Our target was a HicA family toxin from a Bacillota bacterium, part of a type II toxin-antitoxin system.

The target sequence, possibly just one domain of the protein, was: MGEANRRDVESALHKKGFRRSNGSHRKFVFYTRGGKKTSVWTEISHGSSHRDLSEFILHKMADQCRLSYAQFRRLIECPMSREEYEGLLVQNGDVRE

The starting binder was an antibody Fv: VH: DVQLQESGPGLVKPSQSLSLTCSVTGYSISSDDHWNWIRQFPGNKLEWMGYILKRGNTLYNPSLKNRVSITRDTSKNQFFLKLNSVTAEDTARYYCTRIDEVEAYWGQGTLVTVSA VL: DIVMTQSQKFMSTSVGDRVSITCKASQNINSFLAWYQQKPGQSPKLLIYSASNRFTGVPDRFTGSGSGTDFTLTINNMKSEDLADYFCQQQLVFPLTFGAGTKLELK

A model of the two together, with the target as the first chain:
Amino acid sequence: MGEANRRDVESALHKKGFRRSNGSHRKFVFYTRGGKKTSVWTEISHGSSHRDLSEFILHKMADQCRLSYAQFRRLIECPMSREEYEGLLVQNGDVRE
Amino acid sequence: DVQLQESGPGLVKPSQSLSLTCSVTGYSISSDDHWNWIRQFPGNKLEWMGYILKRGNTLYNPSLKNRVSITRDTSKNQFFLKLNSVTAEDTARYYCTRIDEVEAYWGQGTLVTVSA
Amino acid sequence: DIVMTQSQKFMSTSVGDRVSITCKASQNINSFLAWYQQKPGQSPKLLIYSASNRFTGVPDRFTGSGSGTDFTLTINNMKSEDLADYFCQQQLVFPLTFGAGTKLELK
């Protein structure tokens, strides 16, 4: 209910413009639609034995993505598009286009 | 070598507000960790009260959400608890903590007694 | 809320014994469970995270096991400095919740 499948979250991050960081298995960095690397990143827990991500981790990831938890769920579980997310980041001054 | 230290009044009158400070050394509260308040009642029961995150997002225990607020001052490396409308049932030892999925550090705790 | 139940409030033990403290979650929490030790007059200290991983500096006589709903903290070769309260805590969902604790006492 509050937890999420690790692979589903990773897949959603990729679809929404995040790319896995070189040299880190757990870090995802957001890229704009124009391909620009941003300072916005999130880190999935390093526990490889965990198939699911706890609410504990998901709240931290939401904060890293510059979102409320509710917004992060919308991003991952999809009604928030990559375009909407990038727009929020630009509007808030977290990213420049 | 993270250290957390609680401070604030040890005695609070019923219906007033309880205000506590957590001073953190050896680590920046601007990190991506959960900065929590947890209290321990007489009889040892532990209750998580809420957290504040790096960017200021908070979450509170639903049992307390109307009475509790957690704030921070990153320039002083401190975060704060305010609990409104206290009663004798709020008498407890209050801890500030840094918790993530693989680490947990607790302050020494401060006893707060709610008494007329 | 997820209820964490430690069915034994007190356990009598002796130095050198093998002691097992149990904790049961009201629903599946996978391995998102921590164990804490609290000595009189001190704050809780993390012993075990993610059900089975010892925190830095914790002696190897402490082991955690279990997943899902049933968890065990085992102390092999009990020492006098191990007399304390022991609490489990789940980290799957908010609010974070704790067991009521188990106090180890000397026989």

The site lay along the helical stretch from E55 to Q64 and the loops around it. I'll prefix binder residues with H: for the heavy chain or L: for the light chain and leave target residues bare, numbering each chain sequentially. All the structures and binding outcomes came from computation, and none was measured. Each mutant was made from, and compared with, the best design so far, which I'll call the template.

We began with L:L92N and L:V93K in CDR-L3, and modelling suggested better binding. Asparagine gave up leucine's packing against E3 and S54 but kept the backbone hydrogen bond to E55. Lysine still lay against E55, as valine had, and added a salt bridge to E3. A positive charge plausibly suited this acidic corner, though the changes were not tested separately. This became the template.

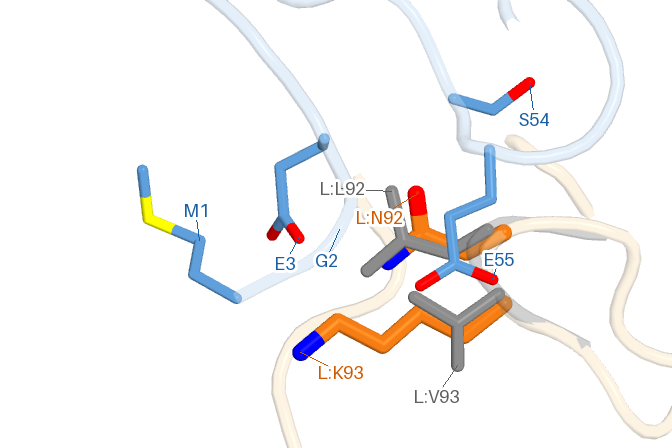
L:L92N and L:V93K are shown near E3, S54 and E55, with old side chains gray, new ones orange and target residues blue. Each close-up shows one of several predicted models, with close polar atoms joined by dashes; the text counts only contacts that most of the models share.

For H:L53Y with L:F94L, the predicted call was essentially no change. In CDR-H2, tyrosine kept leucine's contact with D63, reached K60 and hydrogen-bonded to the H59 backbone. In CDR-L3, the smaller leucine still touched H59 but lost the ring's packing on E55 and F56, while H:Y51 also let go of H59. Gains and losses may have cancelled, and the template stayed.

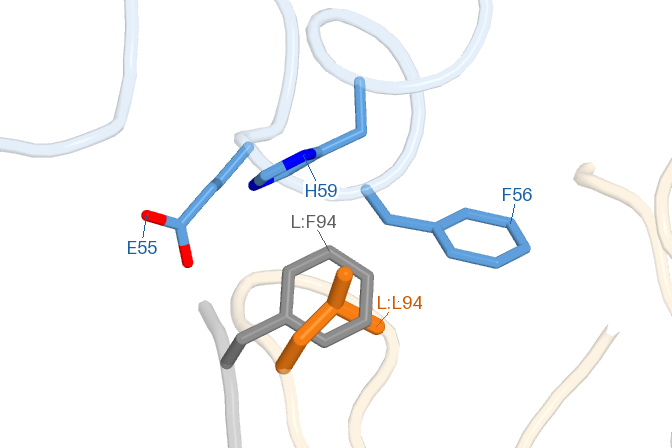
L:F94L is shown with E55, F56 and H59.

The computed outcome of H:I99P was a large loss of binding. Proline touched F56 just as isoleucine had, but nearby H:E101 lost its contact with F56 and its salt bridge to K60. Proline restricts the backbone and has no amide hydrogen, so it may have distorted CDR-H3.

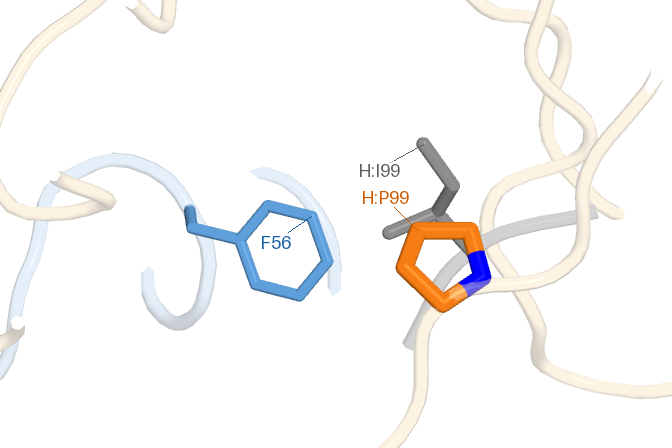
H:I99P is shown with F56.

Modelling H:Y51K suggested much poorer binding. Tyrosine had stacked against H59 and hydrogen-bonded to it, whereas lysine only grazed it. Further along CDR-H2, H:K54 and H:N57 lost hydrogen bonds to D63 and the L67 backbone. Since an earlier mutant had shed the H59 contacts without apparent cost, I suspect the ring also supported this loop.

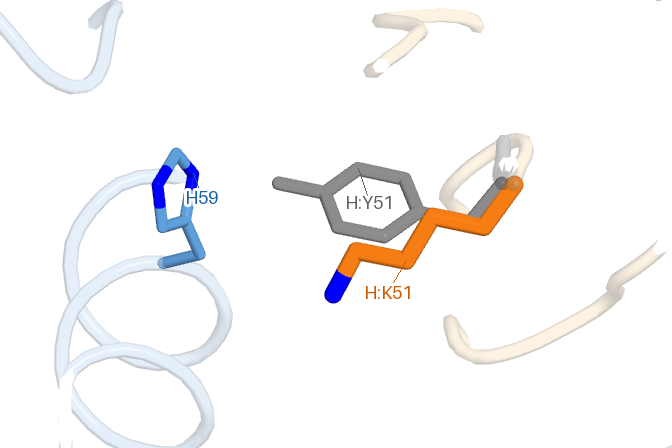
H:Y51K is shown with H59.

For L:F32L with L:S50G, the predicted call was about even. The CDR-L1 phenylalanine had rested on H50, S54 and I57, while leucine merely brushed S54. Position 50, in CDR-L2, had no consistent contact before or after. The contacts did not explain why losing the ring cost so little, and we kept the template.

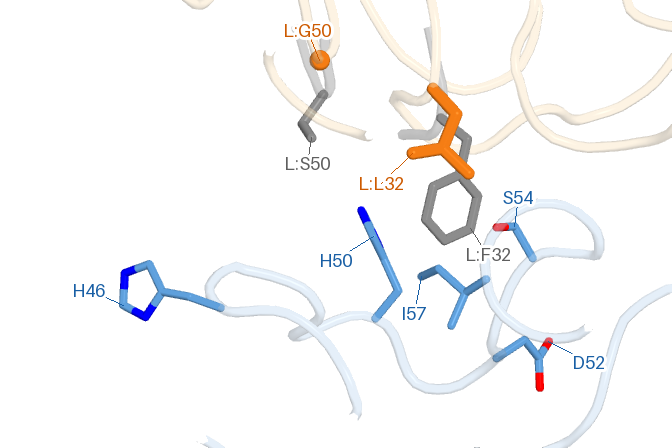
L:F32L and L:S50G are shown with H50, S54 and I57.

The computed outcome of H:D32E with L:L96W was a steep drop in binding. In CDR-H1, aspartate had touched Q64, but the longer glutamate lay against W41, close to the negative charge of E43. Tryptophan kept leucine's contact with F56, yet H:I99 and H:E101 lost theirs. Repulsion, crowding around F56, or both could have been responsible.

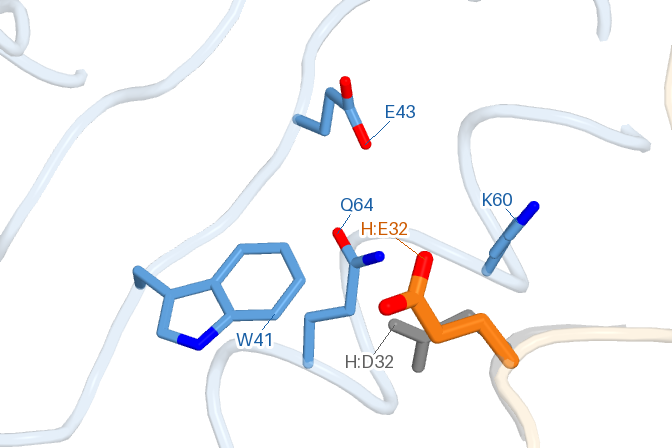
H:D32E is shown with W41, E43 and Q64.

Modelling H:N57L suggested poorer binding. The CDR-H2 asparagine had hydrogen-bonded to D63 and the L67 backbone, and leucine could only rest against D63. The two side chains are similar in size, so this position probably needed the polar amide.

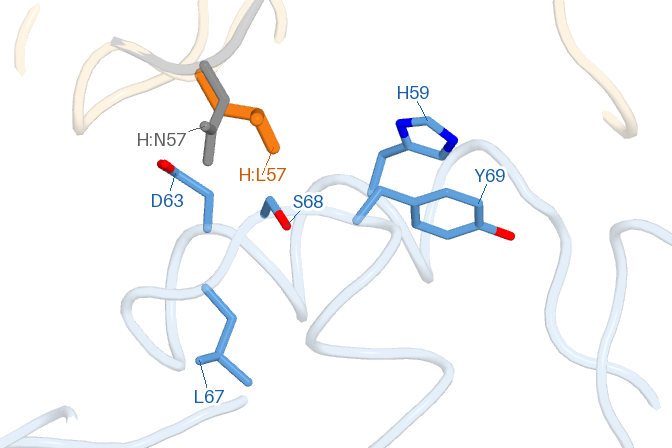
H:N57L is shown with D63 and L67.

For H:L53T with H:E101N, the predicted call was a loss. Threonine stayed against D63 and added a hydrogen bond to it. In CDR-H3, asparagine retained contact with F56 and bonded to the H46 backbone, but gave up glutamate's packing on S45 and I57 and its salt bridge to K60. Although H:D100 took over that bridge, the shorter side chain may have covered this patch less well. Neither change was isolated.

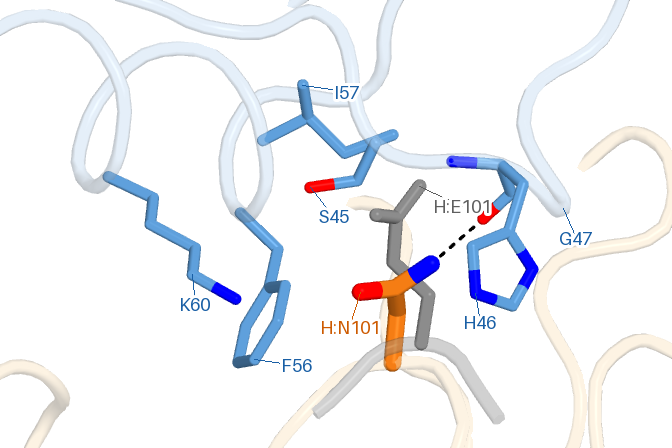
H:E101N is shown with S45, H46, F56, I57 and K60.

The computed outcome of H:K54D with L:F32W was weaker binding. Tryptophan preserved phenylalanine's packing and added a hydrogen bond to the D52 backbone. Aspartate, however, lost the bond that the lysine's backbone had made to D63 and put a negative charge beside it. That repulsion may have outweighed anything the larger ring offered.

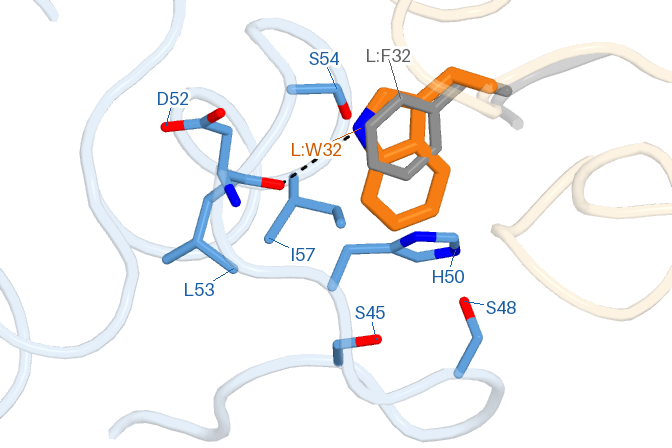
L:F32W is shown with H50, D52, S54 and I57.

Modelling H:D32S with H:K54R suggested roughly unchanged binding. Serine lost aspartate's contact with Q64 and found no regular partner. Arginine lay against W41, and the backbone bond to D63 disappeared. That bond therefore seemed dispensable here, which fitted charge being the trouble with H:K54D. The template stayed.

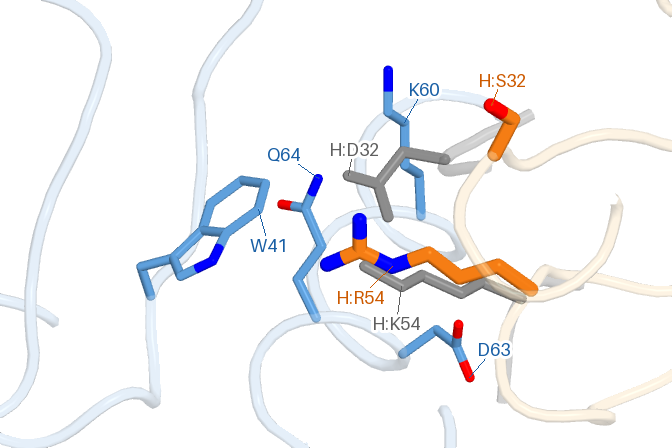
H:K54R and H:D32S are shown with W41, D63 and Q64.

For H:H34Y with L:F32Y, the predicted call was a gain. The CDR-H1 histidine had packed against F56 and bonded to its backbone. Tyrosine did the same, extended across H59 and K60, and also bonded to the K60 backbone. The light-chain tyrosine kept phenylalanine's packing on H50, S54 and I57 while adding a hydrogen bond to the D52 backbone. Both sites seemed to suit a ring with a polar tip, though I couldn't divide the credit. Both changes entered the template.

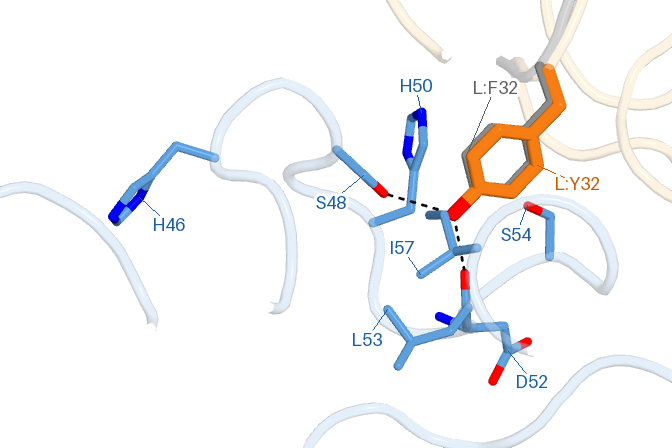
L:F32Y is shown with H50, D52, S54 and I57.

The computed outcome of L:S31G was no real change in binding. The CDR-L1 serine had touched H50, and glycine hardly did. Neighbouring L:N30 picked up hydrogen bonds to E3 and H50, perhaps compensating. We kept the serine.

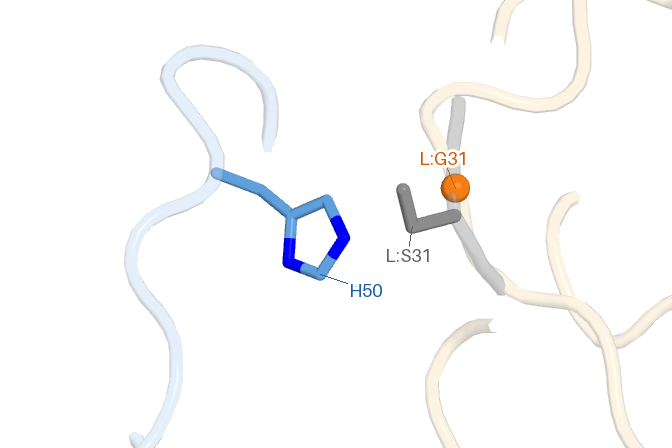
L:S31G is shown with H50.

Modelling H:L53E with H:N57K suggested far poorer binding. Lysine turned asparagine's hydrogen bond to D63 into a salt bridge and still bonded to the L67 backbone. But glutamate put a negative charge against D63 where leucine had been neutral, and H:Y34 and H:Y51 both lost contact with H59. Repulsion was again a reasonable suspect, although the lysine may also have fitted badly.

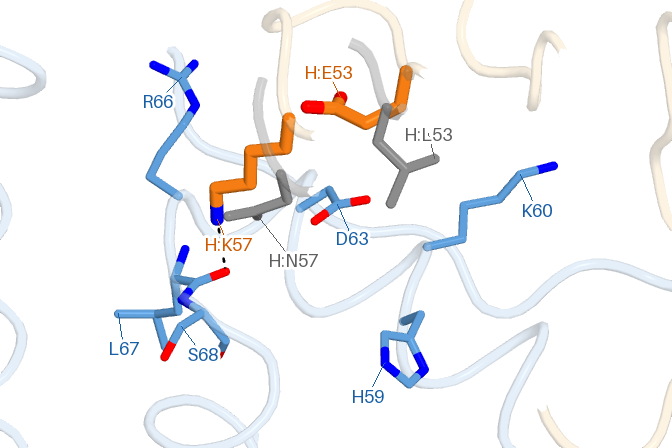
H:N57K and H:L53E are shown with H59, D63 and L67.

For L:N92L with L:L96S, the predicted call was little difference. Restoring leucine at 92 recovered the packing on E3 and S54, with the backbone bond to E55 intact. Serine still touched F56, as leucine 96 had, though H:I99 no longer did. This hinted, without proving it, that L:V93K had mattered more than L:L92N in our first mutant. The template stayed.

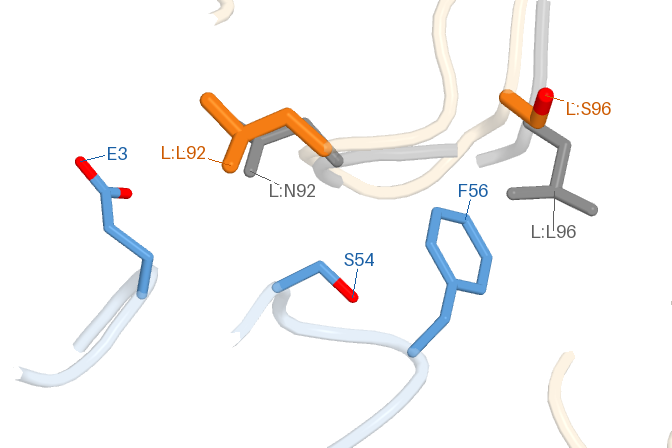
L:N92L and L:L96S are shown with E3, S54 and F56.

The computed outcome of H:R55H was a gain in binding. The CDR-H2 arginine had packed against D63 and R66, bringing two positive charges together. Histidine kept that packing and its own backbone's bond to D63, and it hydrogen-bonded to R66. H:N57 also engaged D63 more closely. Exchanging repulsion for a hydrogen bond was the likely benefit, and this change was kept.

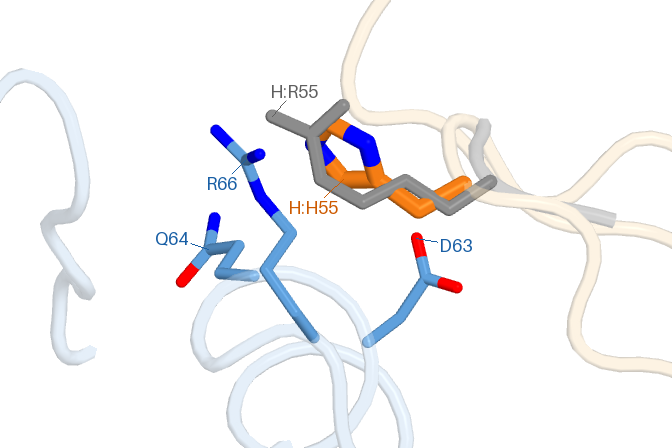
H:R55H is shown with D63 and R66.

That mutant was the best design overall, carrying H:H34Y, H:R55H, L:F32Y, L:L92N and L:V93K. It was predicted to bind far better than the starting antibody, and its modelled interface was a confident one.

Its sequence was: VH: DVQLQESGPGLVKPSQSLSLTCSVTGYSISSDDYWNWIRQFPGNKLEWMGYILKHGNTLYNPSLKNRVSITRDTSKNQFFLKLNSVTAEDTARYYCTRIDEVEAYWGQGTLVTVSA VL: DIVMTQSQKFMSTSVGDRVSITCKASQNINSYLAWYQQKPGQSPKLLIYSASNRFTGVPDRFTGSGSGTDFTLTINNMKSEDLADYFCQQQNKFPLTFGAGTKLELK

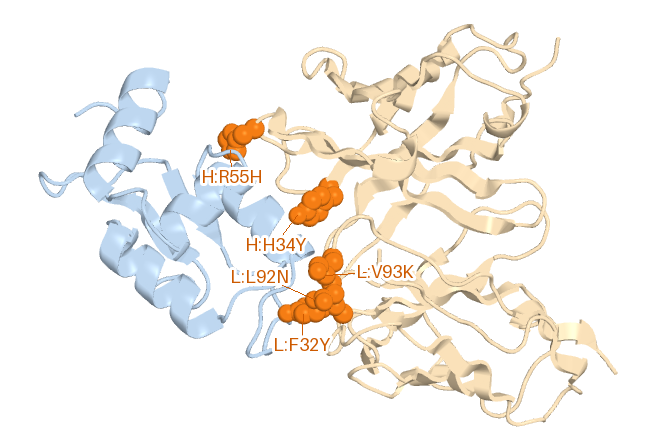
The whole final complex is shown with the target pale blue, the binder pale orange and the side chains that differ from the start as orange spheres.

So what did this target want, according to the predictions? They favored rings and hydrophobic side chains around F56 and H59, supplied by H:Y34, H:Y51, H:I99, L:F94 and L:L96, although the light-chain pair tolerated smaller residues in the combinations tried. The tyrosines at H:34 and L:32, favored as a pair, combined packing with hydrogen bonds to the target's backbone.

Around D63 and R66, the predictions favored neutral hydrogen-bonding side chains, namely H:N57 and H:H55. The best design also kept H:E101 against S45 and F56 and placed L:N92 and L:K93 beside acidic E3 and E55, though the lysine's salt bridge did not persist in that model.

The predictions argued against proline at H:99, lysine at H:51 and leucine at H:57. From paired changes, they also cast doubt on extra bulk at L:96 and on shortening H:E101. The recurring warning was like charge: arginine facing R66, and probably acids at H:53 or H:54 beside D63, or at H:32 when long enough to approach E43.